# An antibody Fv against a putative pterin-4-alpha-carbinolamine dehydratase

Target dehydratase: MSTLTVDELVRKKCSPCEGGIPPVPADEARALLTHIEGWKLADDGTRIKRSWTAKNFMAAIDFFNKVAELAEQDGHHPDLHLEGYRNVSIELWTHAIGGLSENDFILAAKINQLPIKIKK

Starting Fv: VH: QVQLQQSGAELMNPGASVKISCKSTGYPVEYRYIEWVKQRPGHGLEWMGEILAIVNERNHNEKFKGKAIFTADASSNTAYMELSSLTSEDSAVYYCARGPVGNYDYLAYWGQGTLVTVSA VL: DVLMTQTPLSLPVSLGDQASISCRSSQTLLYDDDYDDLEWYLQKPGQSPKLLIYKASNRESGVPDRVSGSGSGTDFTLKISRVEAEDLGVYYCFQTFSLPLTFGGGTKLEIK

Modelled complex:
């Protein structure tokens, strides 16, 4: 898990996470994020987040619809934030364990592949 | 650099169906829009539609809705277009194309084209 | 649908000439006062189309600087400052502003 590449992550599918499993440690999370562009580990080590400035409101909504479809297919759902009509951020964490699971990194890698029109 | 390799030329009877393949080398085909483009002899380029397979999204030029079906197979890294109820107006070269990774939709990569000839 | 009109349909030139090709869209392609969703492609005889210009004026990697795009909104121009044999073929503009995506009718650049 801790040394997975982006190519390996995007080919995996999220699986149900049982609540007894320990969260991914912060050091392991940082190692994974060196390969997953743009995602930052929260100060408390429990979440990862990426932000985009979409080109406009509809570009942000279109991106969220793609993320939503991906999340439904994998059975793992991010927190979606849209503020200032085009400022997008996505947070990933696993509620069942109160922290990060492999699913969060799988979905982060997949979300990075999705098209979004961004502001220049 | 990604390359798109299309299936070979087809000679078809009127009323038949044909399935054209577009194999991507390297990066997973399902994570980018695959555009399909028609070019009749002596005519310009005509956009037929697109598929973004990872999120089950298809957009058709209305002219080709019901004529063309877009699919992709992740295990073979191949996109397909099936044309049904062939007539002489379907005699053309068909291209697949896609953009680079990320938030760009311009068509940096093109297949070599597949000639379909429907006998009169 | 966005109609893309190219002129001229045929442009005969001598090698070394300057060439200018026009593309006009039936509606603005300027996205939120930022960039235009307009591209230029070259199709050489017997080949697949090749991307030259994106966002109206940005050259794709490997495209010589004698090829340039300009314009905004509804009026776009592709220019070749000194035509070489490798520039011959059919030029298409293409809009990605709205569905359905549409090509212009093409301009054939050929030796007179």
């Amino acid at each position: 898990m801790s040394t997975l590449t982006v190519d390996e992550l995007v080919r995996k599918k999220c699986s149900p996470c049982e609540g007894g499993i320990p969260p991914v440690p912060a050091d392991e999370a940082r190692a994974l994020l060196t390969h997953i562009e743009g995602w930052k580990l929260a100060d408390d080590g429990t979440r990862i987040k990426r932000s985009w400035t979409a080109k406009n409101f509809m570009a942000a909504i279109d991106f969220f619809n793609k993320v939503a479809e991906l999340a439904e297919q994998d059975g793992h759902h991010p927190d979606l934030h849209l503020e200032g009509y085009r400022n997008v951020s996505i947070e990933l964490w696993t509620h069942a364990i109160g922290g990060l699971s492999e699913n969060d990194f799988i979905l982060a890698a997949k979300i990075n592949q999705l098209p979004i029109k961004i502001k220049k | 650099q990604v390359q798109l390799q299309q299936s070979g030329a087809e000679l078809m009877n009127p009323g038949a169906s044909v399935k054209i393949s577009c194999k991507s080398t390297g990066y997973p085909v399902e994570y980018r829009y695959i555009e399909w483009v028609k070019q009749r002899p002596g005519h310009g380029l005509e956009w037929m539609g697109e598929i973004l397979a990872i999120v089950n999204e298809r957009n058709h030029n209305e002219k080709f809705k019901g004529k063309a079906i877009f699919t992709a197979d992740a295990s073979s890294n191949t996109a397909y277009m099936e044309l049904s109820s062939l007539t002489s107006e379907d005699s053309a070269v068909y291209y697949c194309a896609r953009g680079p990774v990320g938030n760009y939709d311009y068509l940096a990569y093109w297949g070599q084209g597949t000639l379909v000839t429907v006998s009169a | 649908d966005v109609l893309m009109t190219q002129t001229p349909l045929s442009l005969p030139v001598s090698l070394g000439d300057q060439a200018s090709i026009s593309c006009r869209s039936s509606q603005t392609l300027l996205y939120d006062d930022d960039y235009d969703d307009l591209e230029w492609y070259l199709q050489k005889p017997g080949q697949s189309p090749k991307l030259l210009i994106y966002k109206a004026s940005n050259r794709e990697s490997g495209v010589p600087d004698r090829v340039s795009g300009s314009g905004s909104g509804t009026d776009f121009t592709l220019k070749i400052s000194r035509v070489e044999a490798e520039d011959l073929g059919v030029y298409y503009c293409f809009q990605t502003f709205s569905l359905p995506l549409t090509f212009g009718g093409g301009t054939k650049l050929e030796i007179k």

Numbering is sequential along each chain. Binder residues carry VH or VL, and unprefixed residues belong to the target.

The site combined helical surface, including Val10, Lys66 and Gln113, with a loop bearing Lys55 and the lysine-rich tail from Leu114 to Lys120. VH covered the helices and the start of the tail, while VL met the loop and the tail's end. All structures and outcomes were computed, and no binding was measured.

## The VH loops and the helical surface

The first step combined VH L52D, N56L and N103M. VH Leu52 had rested against Lys66 and Pro115, VH Asn56 had grazed Glu69 and Gln73, and VH Asn103 had packed against Ile116. This variant was predicted to bind far less tightly than the starting design, which remained the baseline. No reliable pose emerged. Putting a charge into a nonpolar contact at VH position 52 may have contributed.

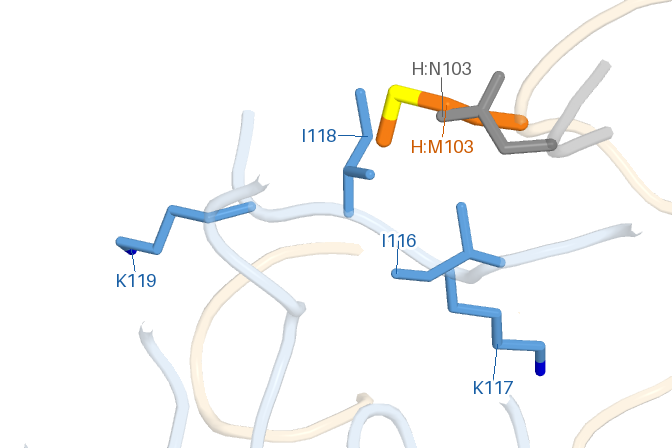
VH N103M laid onto the earlier pose near Ile116 and Lys117, with the old side chain gray, the new one orange and target residues blue. In every panel, a dashed line is a polar contact in that particular model; the description keeps to bonds found in a majority of the models.

Next came VH I54A and Y104A. VH Ile54 had contacted Leu70 and hydrogen-bonded through its backbone to Gln73, whereas VH Tyr104 had no consistent partner. With both alanines in place, predicted affinity was higher, and the pair entered the baseline. VH Ala54 kept only the Gln73 bond, VH Ala104 made no lasting contact, and VH Tyr31 lost its hold on Val10. These contacts did not explain the gain.

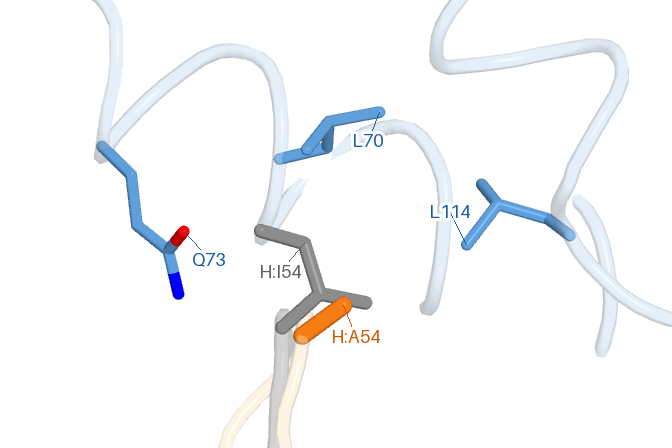
VH I54A beside Leu70, Gln73 and Leu114.

VH R32Q and N103T replaced an arginine bonded to the Gln113 backbone and an asparagine that now only brushed Ile116 and Ile118. Versus the baseline, the variant bound better in the model, and both substitutions were kept. VH Gln32 preserved the bond, and VH Thr103 remained peripheral. VH Tyr31 regained its Val10 bond and VH Val101 settled against Gln113, although VH Tyr27 lost its Gln113 bond. Shedding a positive charge may have suited this basic site.

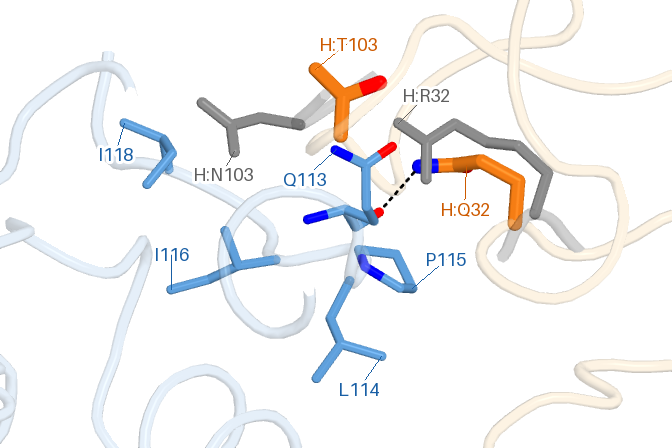
VH R32Q and N103T near Gln113, Pro115 and Ile116.

## Around Gln113 and the tail

VH G102P was paired with VL Y35L. VH Gly102 had skimmed Asn112 through Ile116. VL Tyr35 had lain against Lys55, Lys119 and Lys120, with hydrogen bonds to Lys55 and the Ile118 backbone. The variant was predicted to bind much less tightly and was dropped. VH Pro102 packed against Gln113, but VH Gln32 and VH Val101 lost their contacts there, and VL Leu35 scarcely reached Lys55. Proline may have constrained the loop, while leucine lacked tyrosine's broad face and hydroxyl.

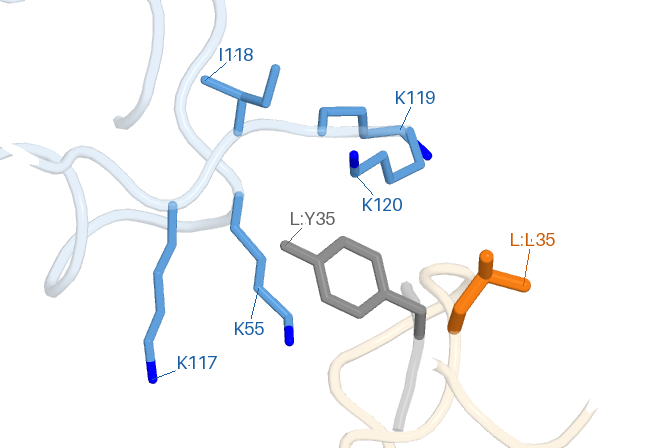
VL Y35L among Lys55, Ile118, Lys119 and Lys120.

The following step introduced VH Y27T, P28R and the reversion T103N. The old contacts were all light: VH Tyr27 with Gln113, VH Pro28 with Asp7, Val10 and Gln113, and VH Thr103 with Pro115 and Ile116. Once these substitutions were present, computed affinity rose, and all three were carried forward. VH Thr27 had no stable partner and VH Asn103 stayed marginal, but VH Arg28 packed against Val10 and Arg11 despite the like charge. VH Tyr31 gained packing with Val10, VH Gln32 traded its Gln113 bond for contact with Pro115, and VH Gly102 bonded to Gln113, backbone to backbone. The added contacts plausibly outweighed the repulsion.

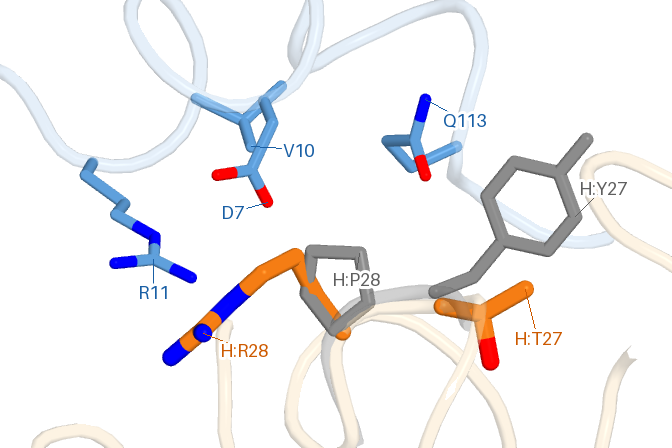
VH P28R and Y27T near Asp7, Val10, Arg11 and Gln113.

VH V101Y and VL D37S altered a valine resting on Gln113 and an aspartate salt-bridged to Lys55 and Lys117. Modelled binding was far worse, so the baseline stood. VH Tyr101 only grazed Gln113, VL Ser37 found no steady partner, and the VH Gly102 bond disappeared. Both lost charge pairing and a poorly accommodated ring were plausible causes.

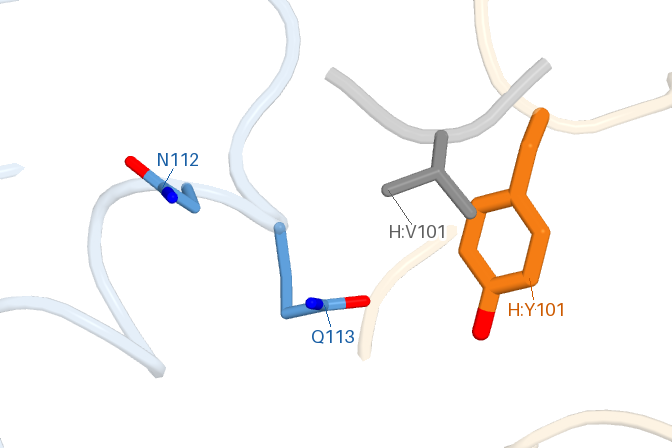
VH V101Y beside Asn112 and Gln113.

## The tyrosines of CDR-H1 and CDR-L1

VH Y31F and VL Y35F each removed a hydroxyl. VH Tyr31 had bonded to the Val10 backbone while packing against Val10, Lys110 and Gln113, and VL Tyr35 had bonded to the Ile118 backbone. The variant was expected to bind less tightly and was not retained. Both rings still packed, but those two bonds vanished, suggesting that at least one hydroxyl was useful.

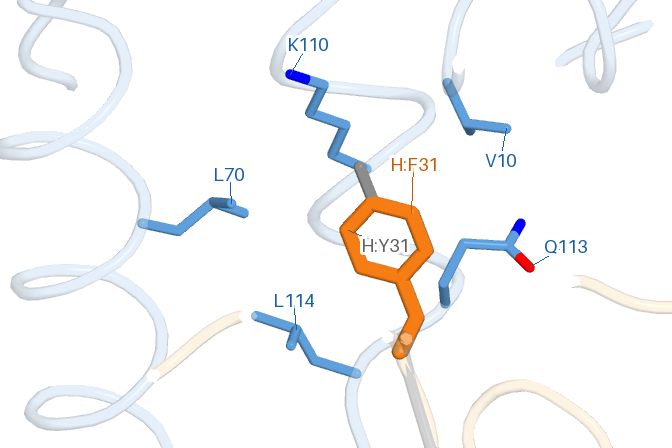
VH Y31F among Val10, Lys110 and Gln113.

VL Y35F then appeared with VH D105S and VL K55G. Unlike the well-engaged VL Tyr35, VH Asp105 had only brushed Lys117, and VL Lys55 had only brushed Ile118. With these three substitutions, predicted affinity was lower, leaving the baseline unchanged. VH Ser105 stayed marginal, VL Gly55 lost touch, and VL Phe35 lacked the Ile118 bond and packed only against Lys120. Two backbone pairings also broke: VH Gly102 with Gln113, and VH Ala104 with Ile116. The cost may therefore have been spread over both chains.

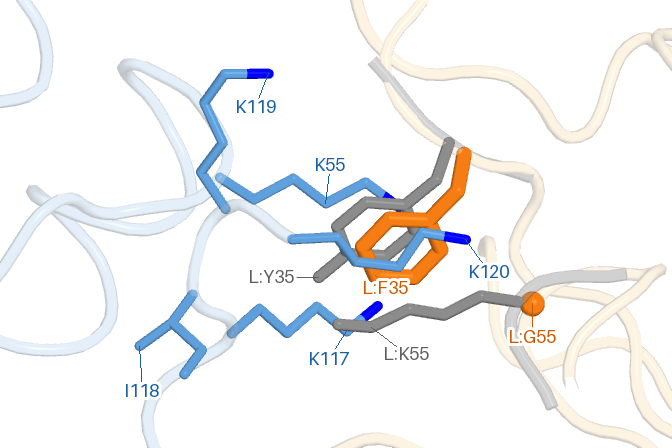
VL Y35F and K55G near the target's Lys55, Ile118 and Lys120.

## The lysine-rich surfaces

VH G102E and VL D34N changed the glycine paired with Gln113 and an aspartate lying against Lys55. Against the baseline, the pair bound far worse in the prediction and was discarded. VL Asn34 gained bonds to the Lys55 and Lys120 backbones, but VH Glu102 held no contact, and VH packing at Val10, Gln113 and Pro115 diminished. As with proline, the close backbone approach may have left no room for more than glycine.

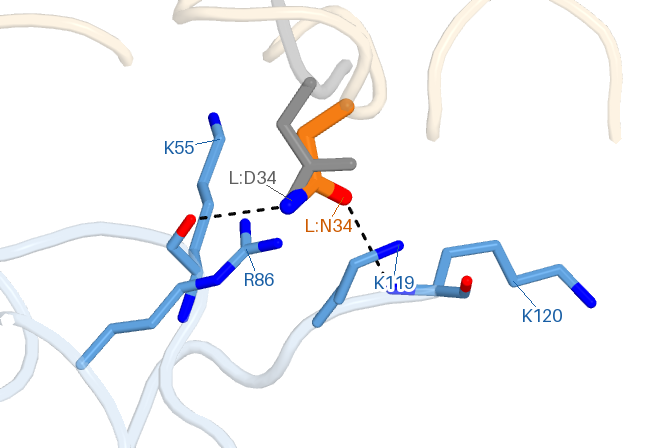
VL D34N near Lys55, Arg86, Lys119 and Lys120.

Another step joined VH V55W with VL D34T and D37F. VH Val55 had sat against Lys66 and Glu69, VL Asp34 had touched Lys55, and VL Asp37 had bridged Lys55 and Lys117. The variant was computed to bind far less tightly and was set aside. Its pose was too uncertain to interpret, although added bulk and the loss of two acids beside lysines were reasonable suspects.

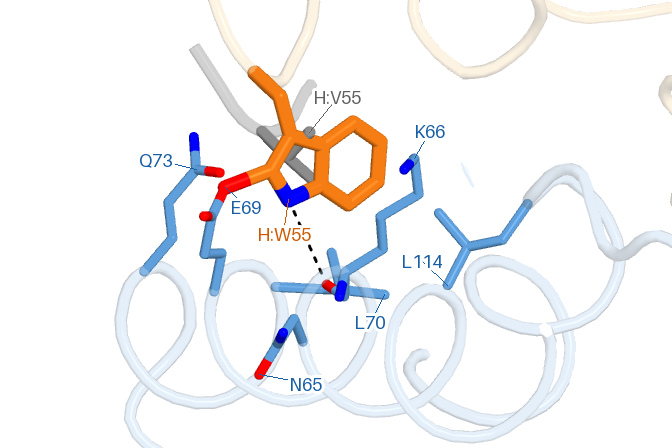
VH V55W with Lys66, Glu69, Leu70 and Gln73.

VH Y31E and VL Y35W replaced the tyrosines bonded to Val10 and Ile118, respectively. Once both were in the sequence, predicted affinity fell sharply, and neither was kept. Again no dependable pose resulted. Glutamate may have sacrificed aromatic packing, and tryptophan may have been too large for its place among the lysines.

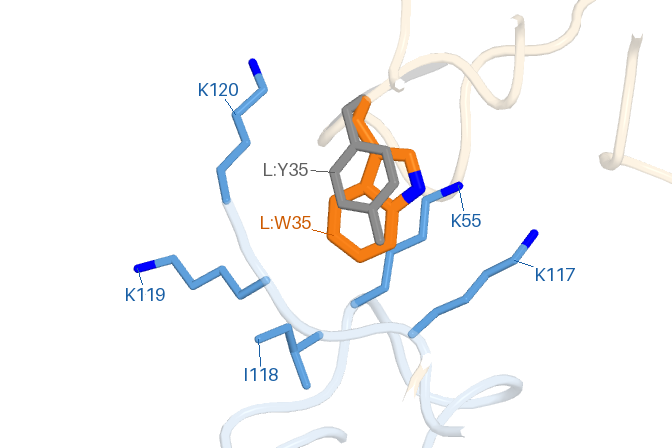
VL Y35W laid onto the earlier pose near Lys55, Ile118, Lys119 and Lys120.

## The Val10 patch and CDR-H3

VH Y31F returned alongside VL D34L, altering the tyrosine at Val10 and the aspartate at Lys55. Versus the baseline, modelled binding was worse, and the pair was not adopted. Both new residues preserved the old packing, but the Val10 hydrogen bond was lost, as was the VH Ala104 bond to Ile116. A new salt bridge from VH Asp105 to Lys117 apparently did not compensate.

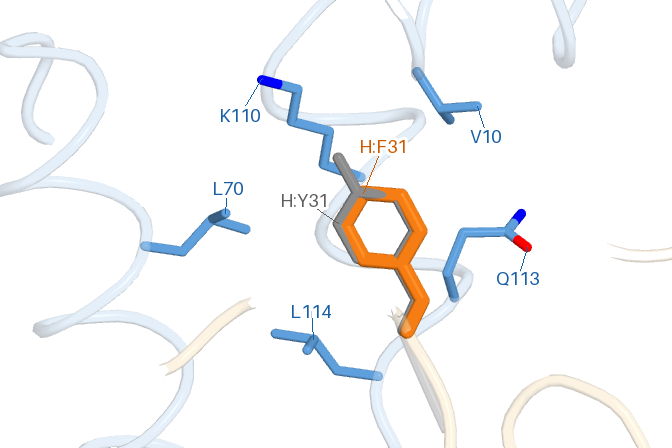
VH Y31F with Val10, Leu70, Lys110 and Gln113.

VH A104K came with VL D32R and D34Y. VH Ala104 had nestled against Pro115, Ile116 and Lys117, VL Asp32 against Asn56, and VL Asp34 against Lys55. This variant was predicted to bind far less tightly, and the baseline held. The Fv took a different pose, with VL Arg32 salt-bridged to Glu28 and Glu102, VH Lys104 grazing Cys14, and VL Tyr34 disengaged. The added positive charge probably disfavored the original basic site.

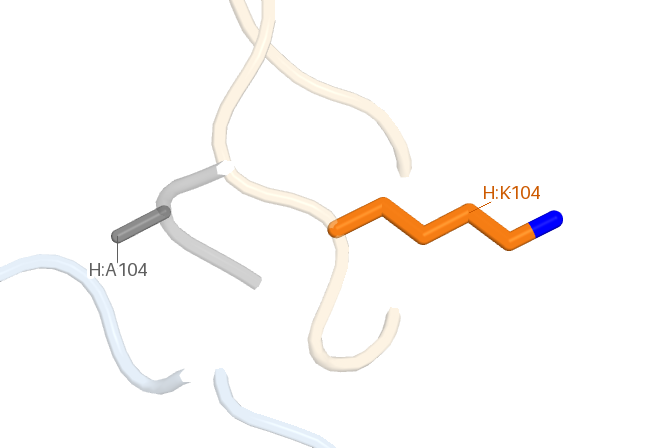
VH A104K with the old binder laid onto the new pose and no target residue close enough to draw.

VH Y31I and A104F replaced the tyrosine spanning Val10, Lys110 and Gln113 and the alanine paired with Ile116. With both present, computed affinity was much lower, and they were dropped. VH Ile31 retained only Gln113. VH Phe104 touched Pro115 and Lys117 but lost Ile116, and the VH Gly102 bond also broke. Lost packing at one position and crowding at the other may both have contributed.

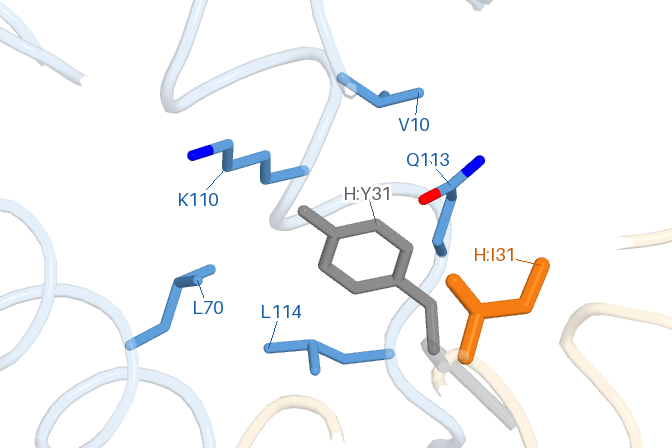
VH Y31I near Val10, Lys110 and Gln113.

## The interface as a whole

The best design carried VH Y27T, P28R, R32Q, I54A and Y104A, with VL unchanged, and was predicted to bind far better than the start.

Final Fv: VH: QVQLQQSGAELMNPGASVKISCKSTGTRVEYQYIEWVKQRPGHGLEWMGEILAAVNERNHNEKFKGKAIFTADASSNTAYMELSSLTSEDSAVYYCARGPVGNADYLAYWGQGTLVTVSA VL: DVLMTQTPLSLPVSLGDQASISCRSSQTLLYDDDYDDLEWYLQKPGQSPKLLIYKASNRESGVPDRVSGSGSGTDFTLKISRVEAEDLGVYYCFQTFSLPLTFGGGTKLEIK

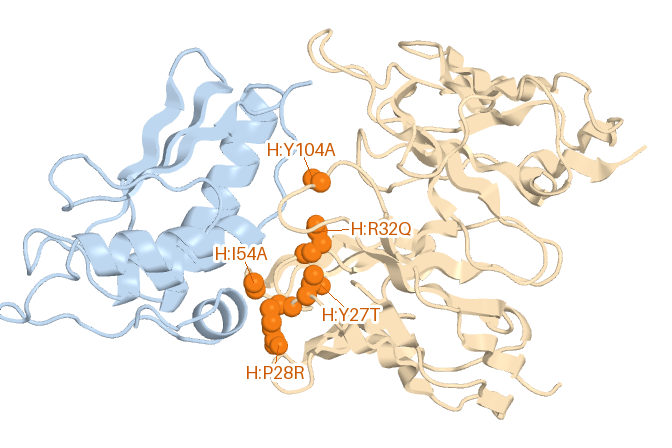
The final complex, with the target pale blue, the binder pale orange and side chains differing from the start as orange spheres.

Because every step combined substitutions, individual preferences remained inferences. The predictions favored a compact CDR-H3, with VH Val101 against Gln113 and VH Gly102 and VH Ala104 pairing with the Gln113 and Ile116 backbones. They favored tyrosine at VH 31 and VL 35, supplying both a ring for packing and a hydroxyl for the target's backbone. Acids met the lysines, VL Asp37 at Lys55 and Lys117 and the unvaried VH Glu57 at Lys66. VH Leu52 and VH Val55 provided aliphatic packing around Lys66, and the long VH Arg28 reached Val10 and Arg11. The predictions disfavored combinations that enlarged the close-fitting CDR-H3 residues, replaced either tyrosine, or removed acids or added positive charge opposite the lysine-rich loop and tail.